# Editing a nanobody against a ChrR-like cupin

The target is a ChrR-like cupin domain-containing protein from Pseudomonadota, possibly just one domain of it.

Target sequence: MMLARQEERAWTDSGITGVQICPTWNGNDGDGGYLARFQAGARFPTHSHHGWEQIFVIAGAIRFNDVEMRAGDVLQVQGSDAHEACALEETLLFVAHHGGIEMLE

The binder is a nanobody of 119 residues.

Starting sequence: QVQLQESGGGLVQAGGSLRLSCAASGYTSDIVTMAWYRQAPGKEREFVAAILFERMILYADSVKGRFTISRDNAKNTVYLQMNSLKPEDTAVYYCAAVDLNSGRARQYWGQGTQVTVSS

The predicted pose of the binder on its target:
């Protein structure tokens, strides 16, 4: 059992302008969980997945391809599904994942 | 405490290659992220490349196609293969790591290694 307290977050760069990541747990073979914060208008480029992701919007609003998500929404991404993401406003996500990603751009 | 030791820096002519290494020691918890940053004189430190969760690989646009990051998890060592080097790549290159200890993420920095690319 691991507890990640919000007042103890450490934000690191992601290499993507306006997007920072805070790991919350780490497993094997590309498994883990992280928080991501997006500045309004920040875009995560198109990528595909070797496994899966589950994305929970904690705050704000963000569009995955043509799907708009708001706080409380959950998206499951399977296999090689490809998407980009663009924050419609300042947004905080939690992402659980397996297998890692492959950047297509 | 986690300690990071960079090596492999030096002087190289434009178009050449270098391979940087960064070894982590003193860790008692998982190292989730290993990354490279660089800082040229008079400029802000900038992100170069990272591996997160063993398999999430990210590059700055300025180095895509020329630099390759890799990690030996057994040794907790990250590498940066730098090909087609340009004078603009001249900088002190810093290794960074993020560990998780009971859900708390902490970031550590190495001392840096100088890379100089002559025209």
């Amino acid at each position: 059992m691991m507890l990640a307290r919000q007042e103890e977050r450490a934000w690191t760069d992601s290499g993507i302008t306006g997007v920072q990541i805070c790991p919350t747990w780490n497993g094997n073979d590309g498994d883990g969980g992280y928080l991501a914060r997006f500045q309004a208008g920040a875009r995560f480029p198109t990528h595909s997945h070797h496994g899966w992701e589950q994305i929970f919007v904690i705050a704000g609003a963000i569009r995955f391809n043509d799907v708009e998500m708001r706080a409380g929404d959950v998206l499951q991404v399977q296999g090689s599904d490809a998407h980009e993401a663009c924050a419609l406003e300042e947004t905080l996500l939690f992402v659980a994942h397996h297998g890692g990603i492959e950047m297509l751009e | 405490q986690v300690q990071l030791q960079e090596s492999g820096g030096g002087l190289v002519q434009a178009g050449g290659s270098l391979r940087l290494s960064c070894a982590a020691s003193g860790y008692t918890s998982d190292i989730v992220t290993m990354a490279w940053y660089r800082q040229a004189p008079g400029k802000e430190r900038e992100f170069v490349a990272a591996i997160l969760f063993e398999r999430m690989i990210l590059y700055a646009d300025s180095v895509k196609g020329r630099f390759t990051i890799s990690r030996d998890n057994a040794k907790n060592t990250v590498y940066l293969q730098m090909n087609s080097l340009k004078p603009e790549d001249t900088a002190v290159y810093y290794c960074a790591a993020v560990d998780l200890n009971s859900g708390r993420a902490r970031q550590y920095w190495g001392q840096g290694t100088q890379v100089t690319v002559s025209s």

Numbering runs sequentially along each chain, not by an antibody scheme. The site includes the target's P23 to N26 strand, the largely polar stretch from E8 to G15, the D29 and G30 loop, and a patch formed by Y34, H97 and I101. Nothing here is measured: structures and binding effects alike are computational predictions.

At the start, the binder's V32 (CDR1), F53 (CDR2) and L100 (CDR3) gather around target P23, while its framework residues Y37 and F47 meet target D13 to G15. Each design is compared with the reference, the best design so far.

## D to N at position 30, E to D at position 54

The model suggests that these edits leave affinity about where it was. Binder position 30 grazes target N26 either way. Shortening E54 gives up a hydrogen bond to the backbone of target D29 but also ends a close approach of like charges, so the effects may cancel. The starting design remains the reference.

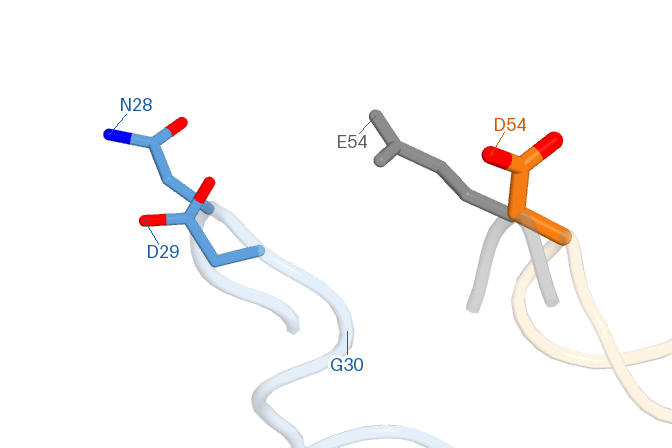
E to D at position 54, with the old side chain gray, the new one orange, and target N28, D29 and G30 blue. In every panel, a dashed line is a polar contact in that particular model; a bond that most other predictions lack is treated as absent in the text.

## L to F at position 100, R to G at position 104

This pair is worth a look, because it severely impairs predicted binding. In the reference, binder L100 rests against target P23, T24 and W25, and binder R104 against target E8. The variant cannot be placed reliably; the ring may fit poorly, or the arginine may be missed.

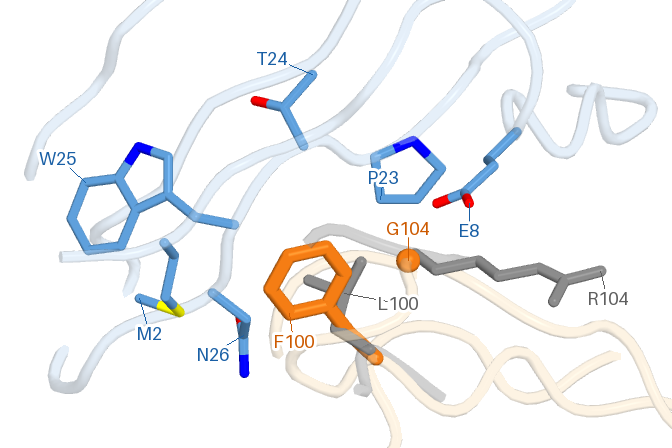
L to F at position 100 and R to G at position 104, near target E8 and P23 to W25.

## F to D at position 53, R to Y at position 104

The way I see it, this design is a large loss for predicted binding. Binder F53 originally lies against target P23, N26, Y34 and H97, where a charged aspartate could be costly to bury. With no dependable pose and a second edit, that remains a guess.

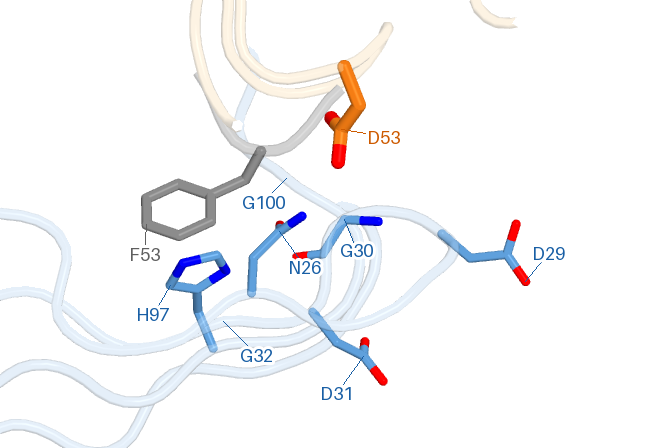
F to D at position 53, laid onto the reference pose, near target N26 and H97.

## L to A at position 58, Y to H at position 59

According to the prediction, this variant binds much as the reference does. Alanine loosens the contact with target S14, and histidine loses a faint one with target G15. Binder R55 gains a salt bridge to target E53, which may compensate. Neither edit is kept.

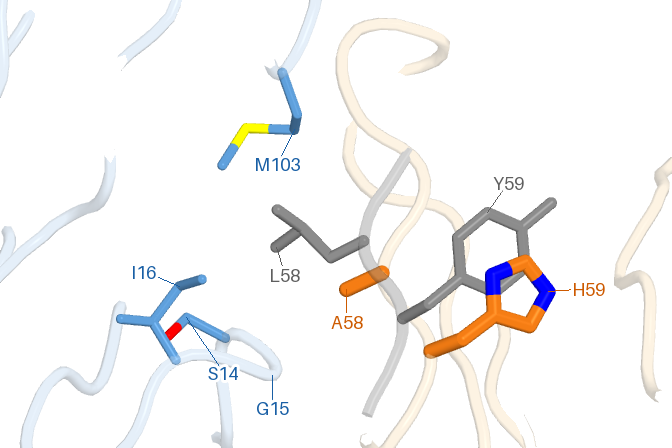
L to A at position 58 and Y to H at position 59, beside target S14 and G15.

## E to R at position 54, Q to V at position 107

The model suggests that these edits leave affinity far lower than before. Arginine looks attractive beside target D29, but it replaces a glutamate that accepts a backbone hydrogen bond there. Binder Q107 only skims target W11 and T12. No trustworthy pose emerges to settle the cause.

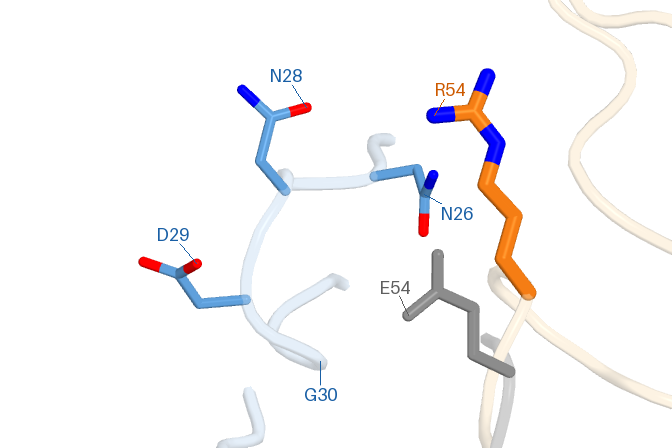
E to R at position 54, near target N28, D29 and G30.

## E to N at position 54, A to T at position 105

These edits deserve a look, because they sharply weaken predicted binding. Asparagine removes the charge near target D29 and shortens the reach, while threonine enlarges a residue that brushes target E8, A10 and P23. The modelled complex is too uncertain to explain the loss.

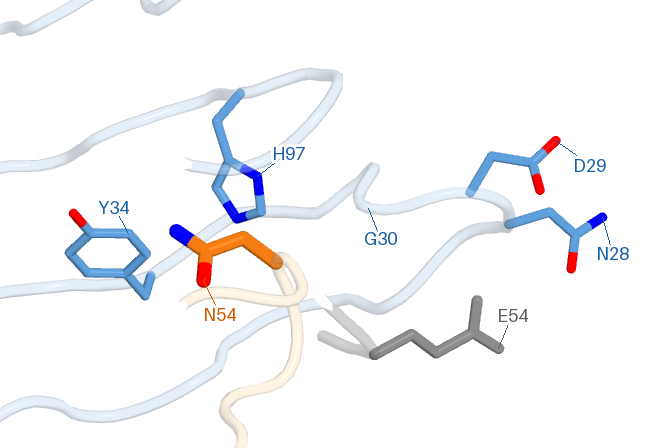
E to N at position 54, laid onto the reference pose, near target D29 and G30.

## I to Y at position 57, V to S at position 98

I read this pair as a loss for predicted binding. Binder position 57 stays in marginal contact with target M103. Serine gives up valine's light touch on target P23, and the binder's framework loses packing against target D13 and S14, suggesting a looser fit.

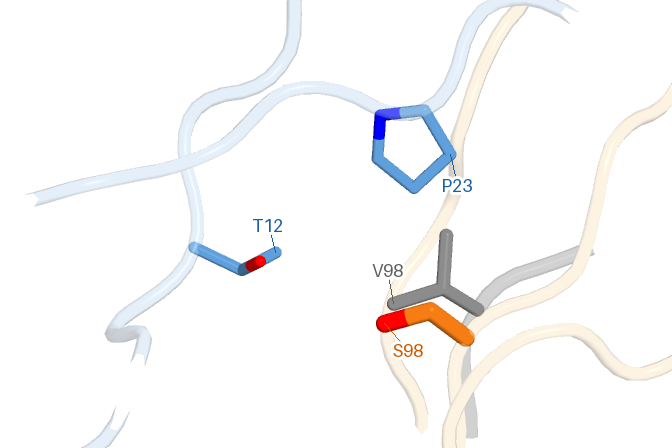
V to S at position 98, with target T12 and P23.

## L to S at position 100, S to P at position 102

According to the prediction, this variant binds far worse than the reference. Serine offers little to replace leucine against target P23 to W25, and proline may constrain CDR3 near target L3. Both are inferences, since the variant has no reliable placement.

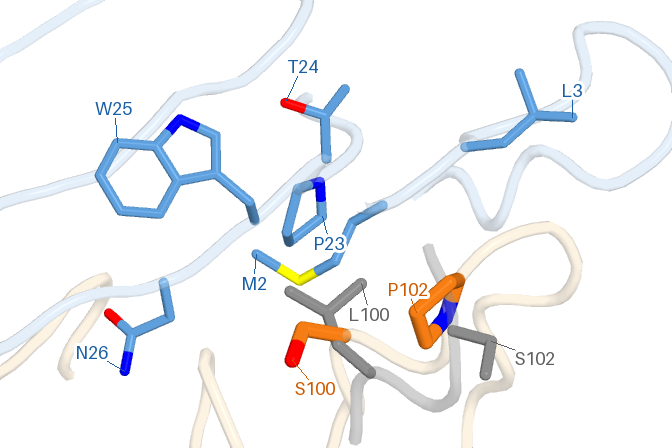
L to S at position 100 and S to P at position 102, near target L3 and P23 to W25.

## Y to W at position 59, L to Y at position 100

The model suggests that this pair leaves affinity much lower. Tryptophan adds bulk near target G15, and no convincing pose results. Binder L100 has now been replaced by F, S and Y in poor designs, hinting that the target strand prefers leucine's shape, though each design carries a second edit.

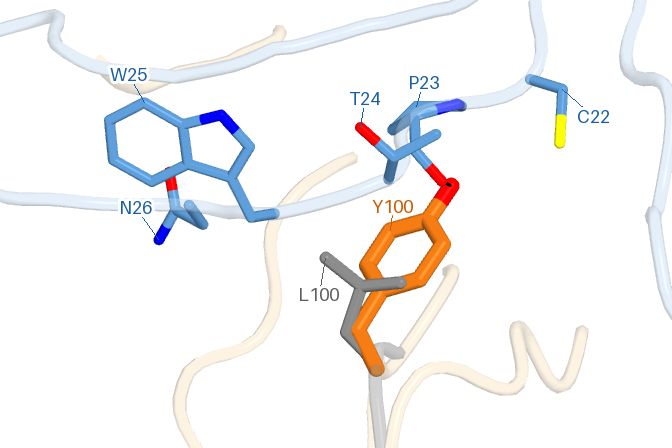
L to Y at position 100, beside target P23, T24 and W25.

## T to Y at position 33, A to T at position 105

This pair is worth a look, because it improves predicted binding. Binder T33 merely grazes target P23, whereas tyrosine lies against target T12 and hydrogen bonds to the backbone of D13. A long side chain with a polar tip plausibly suits that stretch. Binder T105 firms up the contact with target A10.

That threonine also appeared in a poor design, which casts suspicion on its companion there, binder N54. Both edits enter the new reference.

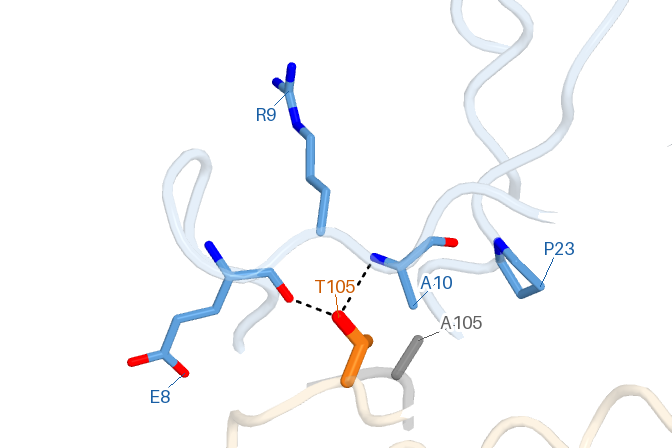
A to T at position 105, near target E8, A10 and P23.

## V to I at position 32, L to D at position 58

As I see it, this design is a heavy loss for predicted binding. Binder V32 already fits against target P23 and N26, so isoleucine may crowd it, while aspartate puts a charge beside target S14. The pose is too uncertain to distinguish these possibilities.

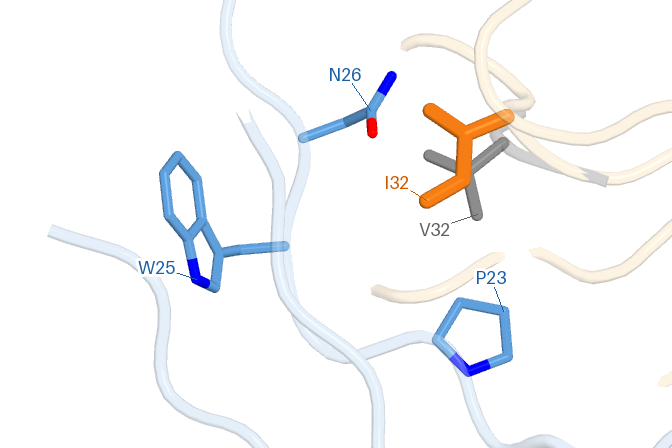
V to I at position 32, laid onto the reference pose, near target P23 and N26.

## D to E at position 30, E to D at position 54

According to the prediction, this variant binds worse than the reference. The longer binder E30 gains a hydrogen bond to target N26, but binder D54 loosens against target G30 and binder L52 loses its packing with target P23. Those losses may outweigh the new bond.

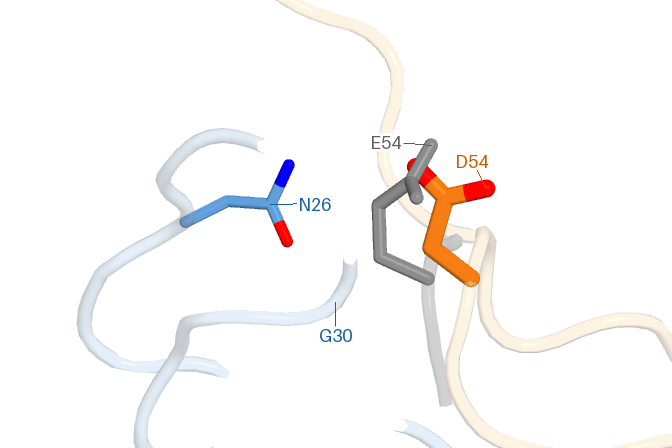
E to D at position 54, with target N26 and G30.

## S to G at position 102, Q to L at position 107

The model suggests that these edits leave affinity higher than before. Glycine now brushes target M2 and L3, and leucine skims target A10 and T12. Such light contacts explain little, though binder F53 also gains a backbone hydrogen bond to target N26, so the loops may settle better. This design becomes the reference.

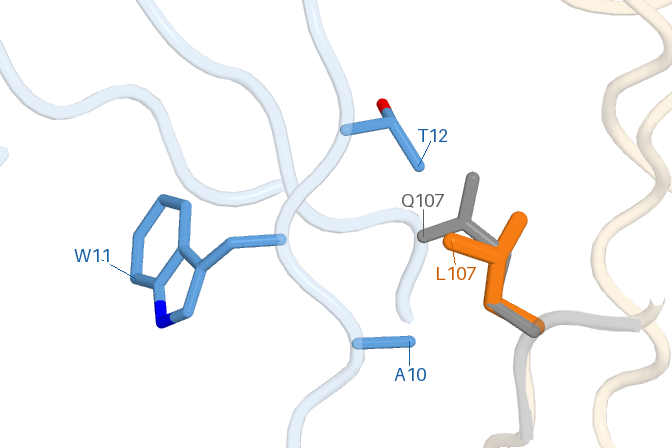
Q to L at position 107, beside target A10, W11 and T12.

## F to S at position 53, L to G at position 107

This design merits a look, because it greatly impairs predicted binding. Binder position 53 loses its backbone bond to target N26, glycine makes no lasting contact, and the nanobody shifts. Other backbone bonds to target N26 form, but packing against target Y34 and G30 is lost. The larger side chains may help hold the original orientation.

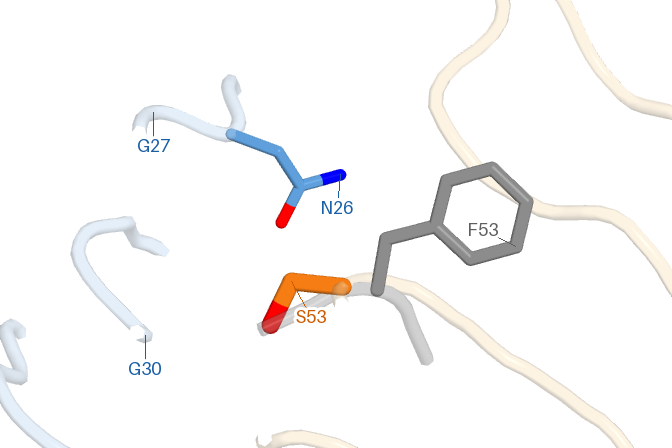
F to S at position 53, near target N26, G27 and G30.

## L to M at position 100, T to Q at position 105

To my eye, this pair is a loss for predicted binding. Binder Q105 hydrogen bonds to the target backbone at E8, A10 and P23, but methionine trades leucine's contacts with target M2 and W25 for P23. The binder's F53 backbone bond also disappears. Again, added hydrogen bonds seem unable to repay a disturbed fit.

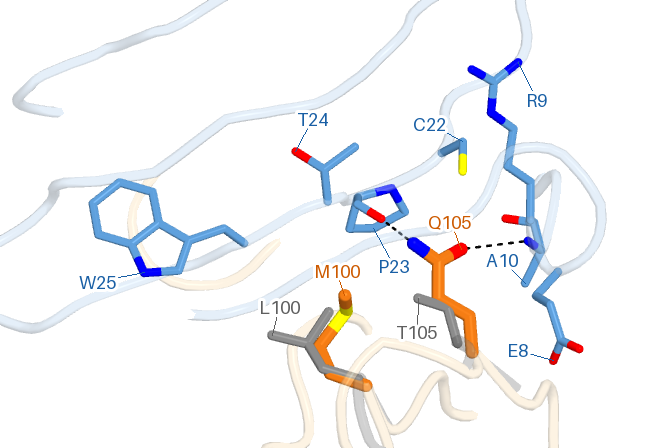
L to M at position 100 and T to Q at position 105, near target E8, A10 and P23 to W25.

## M to L at position 56, R to F at position 104

According to the prediction, this variant binds far worse than the reference. Leucine retains methionine's contact with target I101 but not Y34. Phenylalanine still lies against target E8 but cannot form arginine's salt bridge. Either loss could matter.

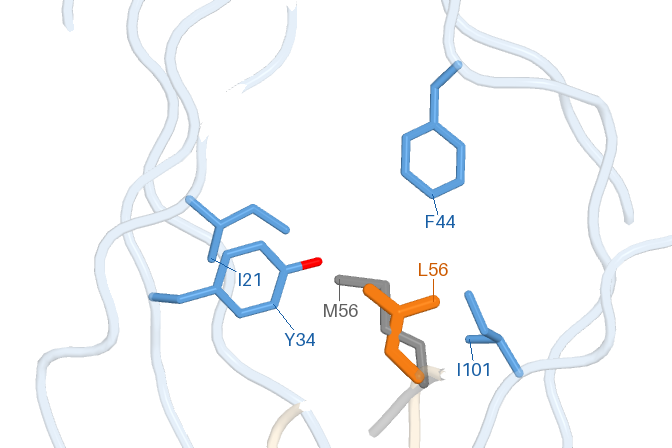
M to L at position 56, among target Y34, F44 and I101.

## R to H at position 55, L to T at position 58

The model suggests that this pair raises affinity. Histidine gives up arginine's salt bridge to target E53 and hydrogen bond to Y34, but bonds to target H97 and the G99 backbone while keeping the backbone pairing with I101. Threonine adds a hydrogen bond to the backbone of target S14 and extends the packing to G15 and I16. Compact polar groups may suit these accessible backbones. Both edits are kept.

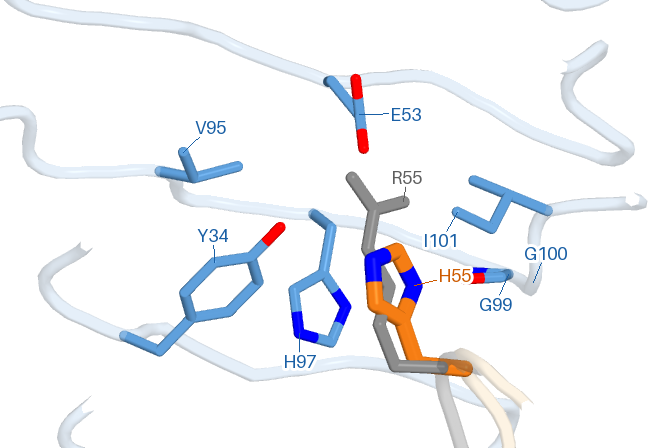
R to H at position 55, among target Y34, E53, H97, G99 and I101.

## What the target wants from a binder

That last design is the best overall, predicted to bind far better than the start. It carries T to Y at position 33, R to H at 55, L to T at 58, S to G at 102, A to T at 105 and Q to L at 107.

Final sequence: QVQLQESGGGLVQAGGSLRLSCAASGYTSDIVYMAWYRQAPGKEREFVAAILFEHMITYADSVKGRFTISRDNAKNTVYLQMNSLKPEDTAVYYCAAVDLNGGRTRLYWGQGTQVTVSS

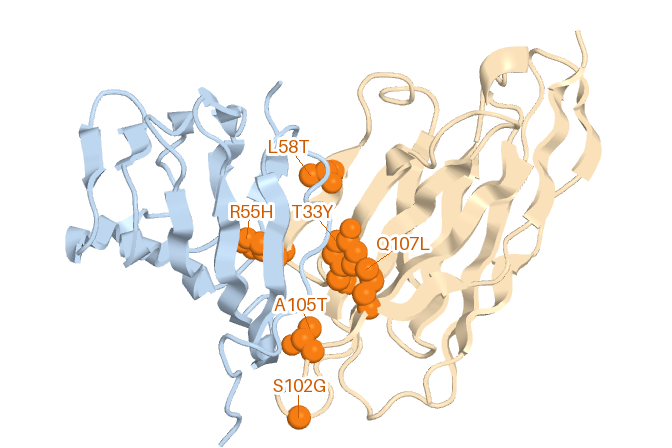
The final complex, with the target pale blue, the binder pale orange and the changed side chains as orange spheres.

The predictions favor an aliphatic core, with binder V32, L52, V98 and L100 around target P23, and binder M56 against target F44 and I101. Around it they favor hydrogen-bonding side chains: binder Y33, Y37 and T58 along target T12 to S14, binder E54 at the target's D29 and G30 backbone, and binder H55 at target H97. Binder R104 supplies a positive charge for target E8, and the small T105 fits against target A10.

They disfavor designs that replace binder L100 or R104, shrink F53, remove the acid at position 54 or put one at 58. Because every edit comes paired with another, these preferences for single positions remain inferences.